Researcher: Two sequences first, then the site. The target is a Two component Transcriptional regulator, Winged helix family protein, from Chroococcales, possibly just one domain of it.
Target sequence: MTTRQLFVKNNPIPLTMKEFELLKYLMSHPQKVLSREKILENVWGEGFQGESNVIEVYIRYLRIKIENEDHKRLIHTVRGVGYVLREG
Starting minibinder sequence: MSKKARKALRKARLKARRERFLQRFTEAAAKRGDGLLKFAESLKASEAAKLLYKVARGMVRLSDEDDEDDEEAEAILEKYMNEFFDAIQ

Folding the sequences together gives this model.
């Protein structure tokens, strides 16, 4: 089988795995505001030392894939705090 | 049965439905290999992506603690969940 060797911005971790894990975490806690710290801990693991803006990158990819222009926003940013899966 | 007990049973039922869907979703993603990039590309502009959105929206709507039982909404959510897995086979 082909070994996965694509890198995103010099990051060897496959992009789709983290998007999936992030979506799964959000869907596990509907209507709960999840802080950036909790998201990093639960999706990237305790002790993650990479750039904290990684969450914004993967949120953008999720929005592109499941919240196209014909759908109302479902993943909402709570500025200064984190993200929530909610309607409206 | 008390209102408190009914509310607790509703929350447990909805949590179990959510967990069952996410477990199947995890298994489906694992079978496709190569991670989310290829999986997400298969979802792009596809009926499966539209169904996944409807499933996520349904989970959010039904998770409201103040909502009473809504058997019709739960049936609709289950329908979308089944259709999603049919679409990604």
């Amino acid at each position: 089988m082909t070994t996965r060797q694509l890198f995103v911005k010099n990051n060897p971790i496959p992009l789709t795995m983290k998007e999936f894990e992030l979506l799964k975490y959000l869907m596990s806690h509907p209507q709960k505001v999840l802080s950036r710290e909790k998201i990093l801990e639960n999706v990237w693991g305790e002790g993650f030392q990479g750039e904290s803006n990684v969450i914004e990158v993967y949120i953008r990819y999720l929005r592109i894939k499941i919240e196209n222009e014909d759908h109302k926003r479902l993943i909402h940013t709570v500025r200064g705090v984190g993200y929530v899966l909610r309607e409206g | 049965m008390s209102k408190k007990a009914r509310k607790a049973l509703r929350k447990a039922r909805l949590k179990a439905r959510r967990e069952r869907f996410l477990q199947r979703f995890t298994e489906a993603a694992a079978k496709r290999g190569d991670g989310l990039l290829k999986f997400a590309e298969s979802l792009k502009a596809s009926e499966a992506a539209k169904l996944l959105y409807k499933v996520a929206r349904g989970m959010v709507r039904l998770s409201d603690e103040d909502d009473e039982d809504d058997e019709e909404a739960e049936a609709i959510l289950e329908k979308y969940m089944n259709e999603f897995f049919d679409a990604i086979q």

Researcher: What does the binder face?

Modeller: A mostly nonpolar patch on the target's helices, with M17, F20, L23, M27 and I66, bordered by loops carrying P14, L15, P30, K72 and L74. Charge sits around it: K24, K65 and R86 are positive, E67 and E87 negative. In the starting design, which is the first baseline, binder residues L22, F25, L36 and L52 cover the nonpolar part, Y53 reaches the K72 loop, and R57 and R61 pair with E87. All of this is computed, not measured: a structure prediction model's interface score, rather than an assay, decides whether a design counts as better or worse.

Researcher: The first design makes two swaps in binder helix 3, L to M at position 52 and R to Y at position 57. How does it do?

Modeller: Its predicted affinity is far lower, so the baseline stays. Before the swaps, L52 packs against the target's L23, while R57 lies along L74 and forms a salt bridge with E87. Afterwards the model can't place the binder with confidence. Tyrosine has no positive charge to offer E87, which may matter, but the two swaps can't be separated.

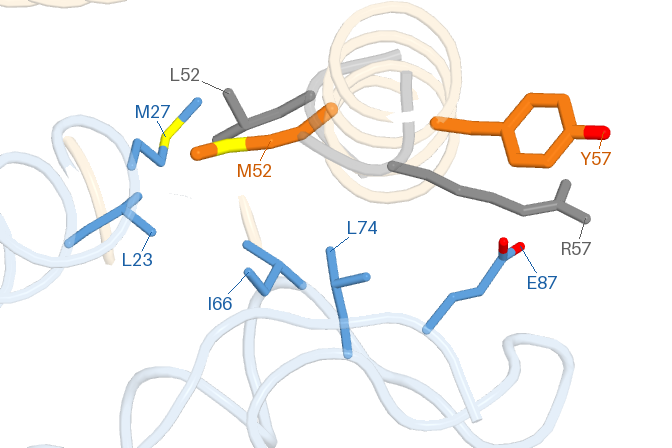
Gray old and orange new side chains at binder positions 52 and 57, the new ones laid onto the earlier pose, near the target's L23, M27, I66, L74 and E87 in blue. These views use one predicted model apiece and draw its polar contacts as dashes; the text follows the consensus of the predictions, so the two can differ.

Researcher: Next, L to R at position 22 in helix 1, with G to S at position 35 in a loop?

Modeller: This one ranks far lower, and the baseline is unchanged. L22 sits on the target's K24, M27 and S28; G35 only grazes T16. With both swaps, no reliable pose comes back. A likely reason is that arginine puts a positive charge beside K24, where a nonpolar side chain had been.

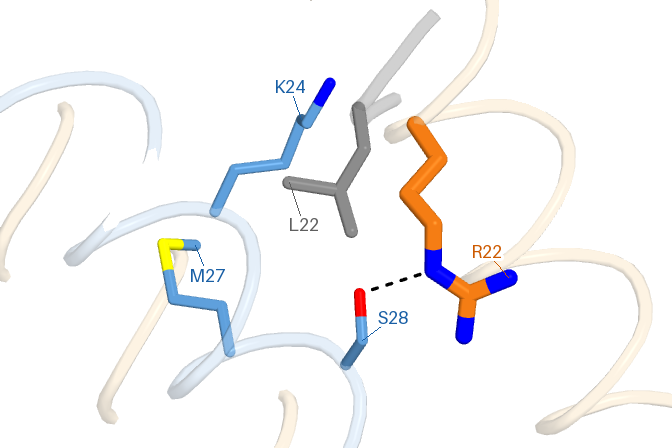
The L to R swap at binder position 22, beside the target's K24, M27 and S28.

Researcher: What about K to S at position 38 and D to Y at position 64?

Modeller: Far worse in the ranking; neither swap is kept. K38 has no lasting contact with the target in the baseline, and D64 makes only a slight one with Q31. The binding pose becomes uncertain, and these contacts don't explain why.

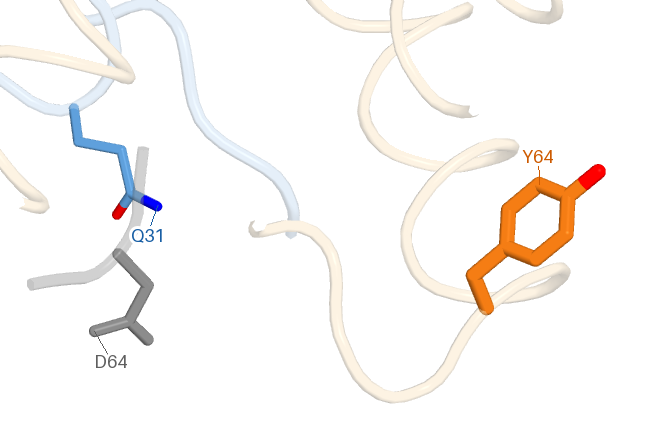
The D to Y swap at binder position 64, laid onto the earlier pose near the target's Q31.

Researcher: Then A to Q at position 40 and Y to T at position 53?

Modeller: Predicted affinity is lower, though this time the pose holds, and the baseline remains. Q40 gains packing on the target's P14 and a side-chain hydrogen bond to the backbone of L15. Y53, however, had covered E67, H71, K72 and L74 and hydrogen-bonded to K72's backbone; T53 merely brushes I66. R57 picks up a bond to K72's backbone, while R61 loses E87. Threonine is probably too small to replace the aromatic ring.

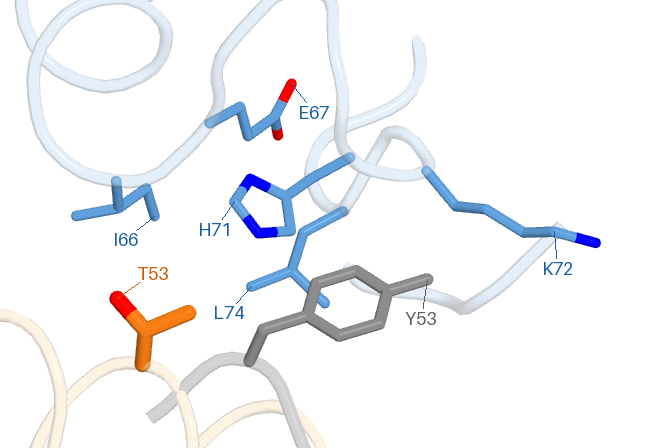
The Y to T swap at binder position 53, with the target's I66, E67, H71, K72 and L74.

Researcher: How does the design with D to W at position 34 and L to H at position 36 rank, both in a binder loop?

Modeller: Far lower, and the baseline carries on. D34 has only a faint contact with T16, but L36 packs on the target's F20. No trustworthy pose is predicted for the pair. Histidine is more polar than leucine, which may suit F20 less well, though the bulky W34 could equally be responsible.

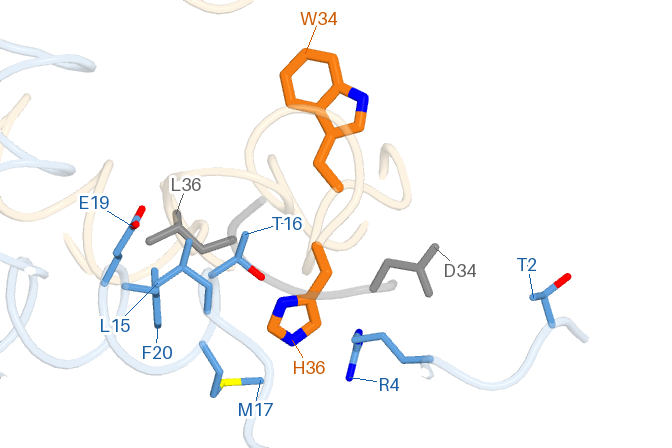
The swaps D to W at position 34 and L to H at position 36, laid onto the earlier pose around the target's L15, T16, M17 and F20.

Researcher: Three nonpolar swaps now: T to V at position 26, A to V at position 29 and V to F at position 55?

Modeller: The predictions put this design far below the baseline, which stands. A29 packs on the target's F20, T26 lightly meets F20 and K24, and V55 lightly meets M27. The model loses confidence in the placement. All three positions lie near nonpolar residues, so the contacts give no clear reason.

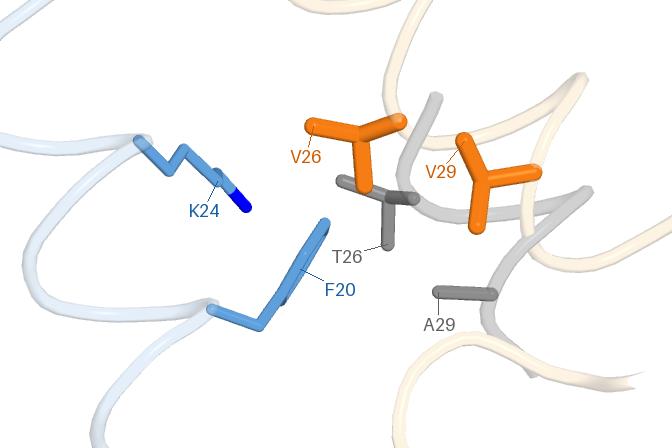
The swaps T to V at position 26 and A to V at position 29, laid onto the earlier pose near the target's F20 and K24.

Researcher: And A to M at position 56 in helix 3, with A to L at position 87 in helix 4?

Modeller: It ranks better, and both swaps join the baseline. A56 had only slight contact with M27 and L74; M56 packs on the target's L23, M27, I66 and L74. Position 87 touches nothing on the target before or after. Elsewhere, L52 gains I66, and V60 trades packing on Q31 for E87. The longer nonpolar side chain at 56 plausibly helps, though L87's share is unknown.

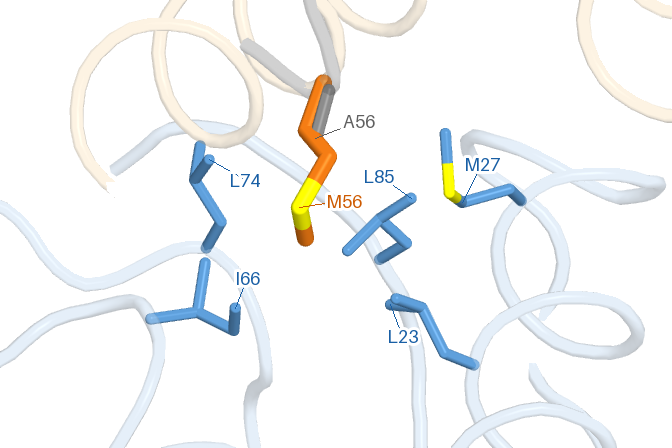
The A to M swap at binder position 56, among the target's L23, M27, I66, L74 and L85.

Researcher: On that baseline, what do three arginines do: L to R at position 36, K to R at position 38 and V to R at position 60?

Modeller: Predicted affinity drops a long way, so none is carried forward. L36 packs on the target's F20 and K38 on P14. V60 lies on L85, R86 and E87, and its backbone hydrogen-bonds to Q31. With the arginines in, no dependable pose emerges. Placing new positive charge near R86 is one possible cause among the three swaps.

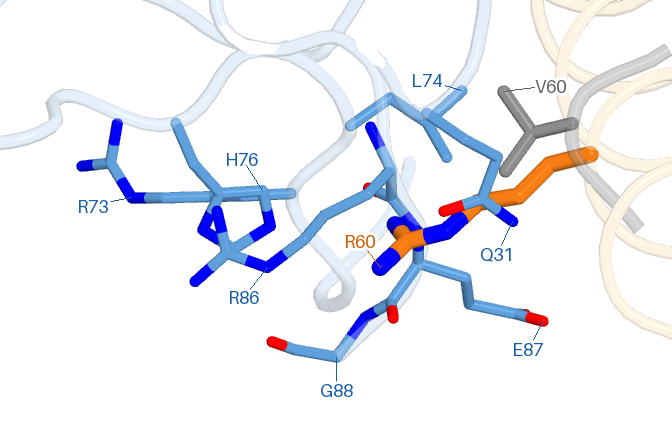
The V to R swap at binder position 60, laid onto the earlier pose near the target's Q31, R86 and E87.

Researcher: Next come L to S at position 22, Y to F at position 53 and S to Q at position 63?

Modeller: This design ranks far worse, leaving the baseline alone. L22 covers the target's K24, M27 and S28, S63 packs on P30, and Y53 packs on I66, E67 and L74 while its side chain hydrogen-bonds to K72's backbone. The interface is no longer predicted with confidence. Phenylalanine lacks the hydroxyl needed for that bond, and serine is small and polar where leucine was nonpolar; either could contribute.

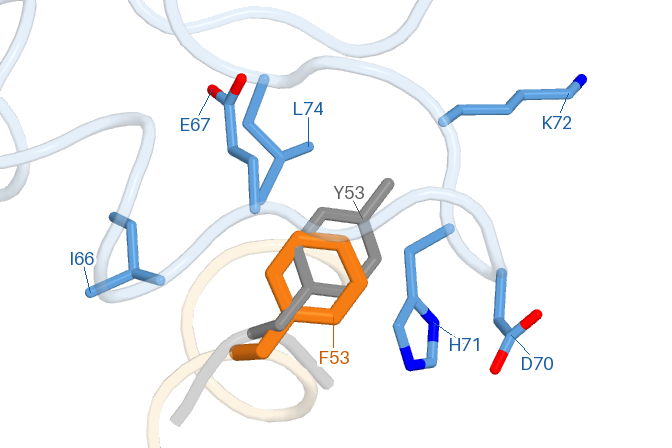
The Y to F swap at binder position 53, near the target's I66, E67, H71, K72 and L74.

Researcher: F to Q at position 25 and L to K at position 37?

Modeller: Far lower in predicted affinity; the baseline holds. F25 packs on the target's F20, and L37 on L15. Once both are swapped, the pose can't be relied on. The likely problem is polarity, since an uncharged polar side chain and a charged one replace two nonpolar contacts.

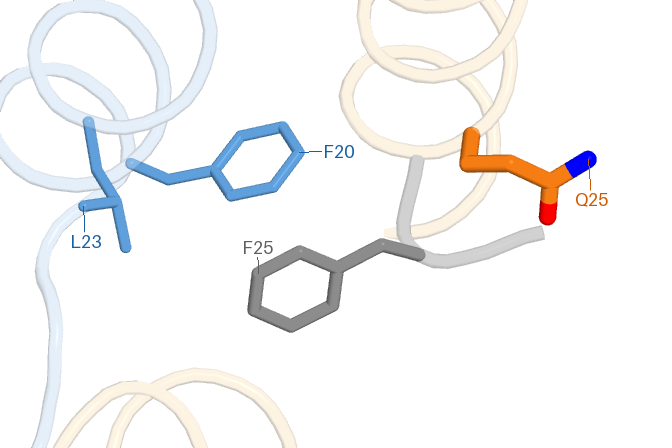
The F to Q swap at binder position 25, laid onto the earlier pose beside the target's F20 and L23.

Researcher: What of R to K at position 18 and L to F at position 52?

Modeller: It falls far behind the baseline, which is retained. R18 packs on the target's P30 and L52 on I66. Although lysine keeps the positive charge and phenylalanine stays nonpolar, the binder's placement becomes unclear. The contacts don't account for so large a drop.

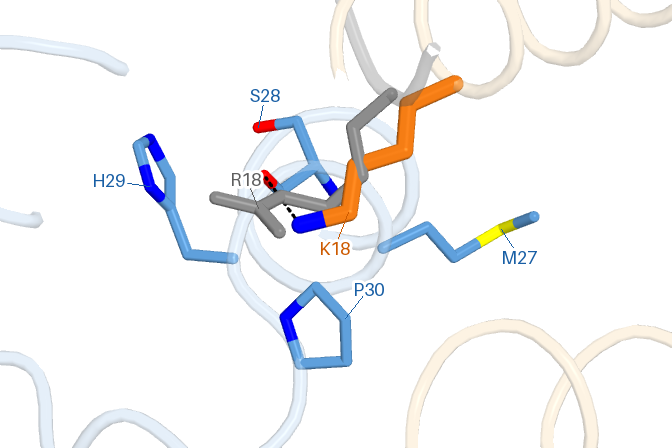
The R to K swap at binder position 18, near the target's M27, S28, H29 and P30.

Researcher: L to Q at position 22 together with L to W at position 52?

Modeller: Once more the ranking is far lower, and the baseline doesn't move. L22 has its usual place on the target's K24, M27 and S28, and L52 packs on I66. Neither new side chain gets a confident position. Glutamine's polarity may fit poorly beside M27, while tryptophan is much larger than leucine; the design doesn't tell them apart.

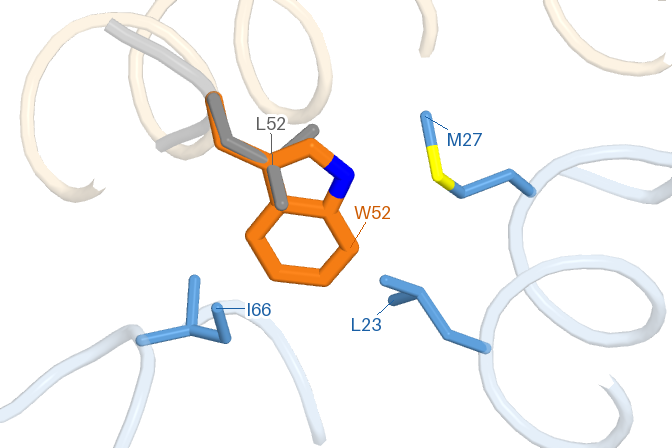
The L to W swap at binder position 52, laid onto the earlier pose near the target's L23, M27 and I66.

Researcher: F to Y at position 25 and L to F at position 52: does keeping both side chains aromatic change the picture?

Modeller: The design ranks lower, but not drastically, and the baseline stays. Y25 still packs on the target's F20, and F52 touches I13, L23 and I66 where L52 had only I66. Yet the pose shifts: T26 loses F20, Y53 loses E67 and M59 loses M27. R18 gains a hydrogen bond to M27's backbone, and S63 one to Q31. Local gains seem not to repay what the larger ring disturbs.

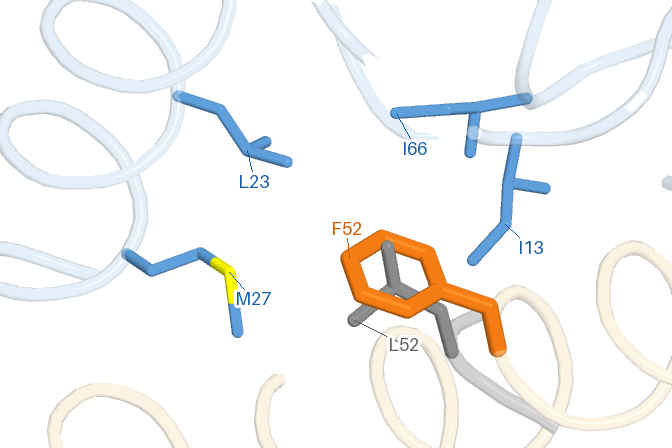
The L to F swap at binder position 52, with the target's I13, L23, M27 and I66.

Researcher: Now L to Q at position 36, K to R at position 38 and A to K at position 49?

Modeller: Predicted affinity is higher, and all three swaps enter the baseline. Q36 leaves the target's F20 for P14, R38 gives up P14 for a slight touch on N10, and K49 stays at the margin near I13 and K65. The pose shifts: L37 now packs on F20, while L52 loses I66 and Y53 loses E67. Perhaps nonpolar L37 makes up for L36 at F20, but no single swap can take the credit.

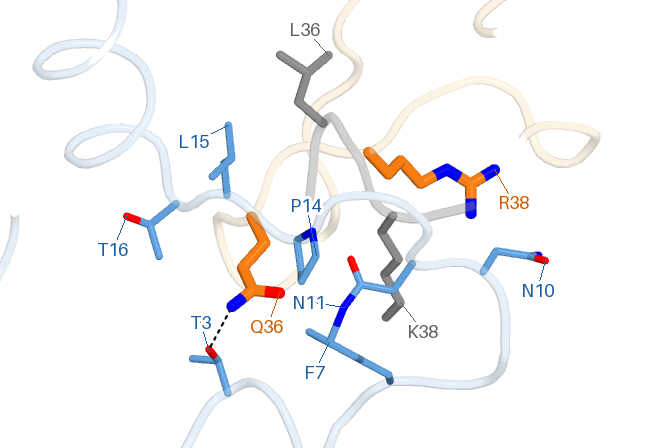
The swaps L to Q at position 36 and K to R at position 38, near the target's N10, P14, L15 and T16.

Researcher: M to F at position 59, with D to E at position 66?

Modeller: This ranks better and becomes the baseline. M59 packs on the target's M27; F59 keeps that contact and adds P30. Position 66 never meets the target and keeps its negative charge. L37 also gains T16, and F39 gains L15. The aromatic ring probably suits this nonpolar spot, though E66 came along with it.

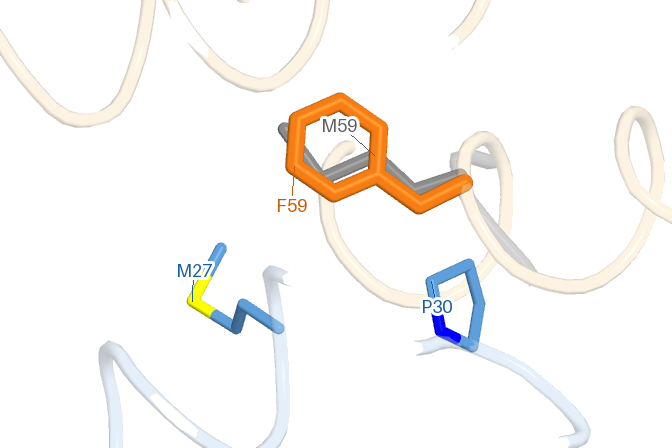
The M to F swap at binder position 59, between the target's M27 and P30.

Researcher: And F to H at position 39 with R to Q at position 61?

Modeller: The design ranks worse, so neither swap is kept. F39 packs on the target's L15; H39 has no steady contact. R61 has a salt bridge with E87, which Q61 replaces with a hydrogen bond and packing. As the pose shifts, T26 loses its bond to K24, Q36 loses P14, and L37 loses a backbone bond with L15. Glutamine carries no charge to pair with E87, a likely part of the cost.

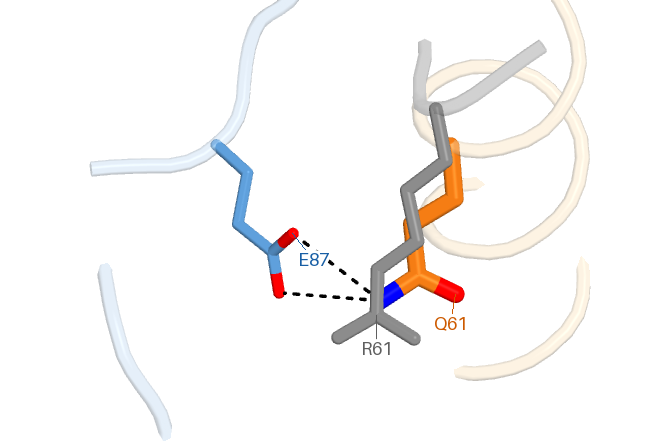
The R to Q swap at binder position 61, facing the target's E87.

Researcher: Which design is the overall best?

Modeller: The baseline from the M59F and D66E design. It differs from the start by A56M, A87L, L36Q, K38R, A49K, M59F and D66E, and ranks far better in the predictions, with a confident interface. Whether it really binds is unknown.
Final binder sequence: MSKKARKALRKARLKARRERFLQRFTEAAAKRGDGQLRFAESLKASEAKKLLYKVMRGFVRLSDEEDEDDEEAEAILEKYMNEFFDLIQ

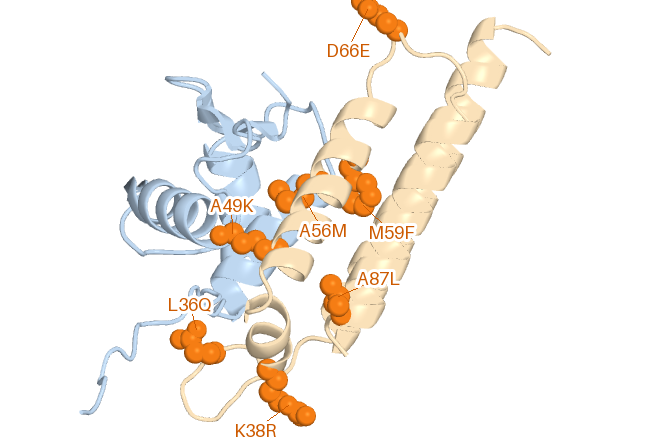
The whole final complex, with the target in pale blue, the binder in pale orange and the side chains that differ from the start as orange spheres.

Researcher: So what does this target want from a binder?

Modeller: The predictions favor a nonpolar core with polar contacts around it. Position 22 should stay leucine against K24, M27 and S28: R, S and Q all rank far lower there, though always with other swaps. Position 25 needs an aromatic side chain on F20; Y keeps the contact, but its design still ranks lower. At 56 and 59, M and F extend the nonpolar cover over M27, and both arrive in designs that rank better.

Leucine is also the safer choice at 52. M, F and W all appear in lower-ranking designs, even when F gains contacts. At 53, tyrosine offers both a ring and a hydroxyl for the K72 loop, and neither T nor F supplies both.

Near E87, positive side chains at 57 and 61 look worth keeping. Along the L15 loop, the predictions favor nonpolar side chains at 37 and 39, while 36 accepts glutamine in a better-ranking set.

What to avoid is polar or charged replacements in the core, new positive charge beside K24 or R86, and judging a swap by its added contacts alone. Most swaps came in groups, so these are leanings to test one position at a time.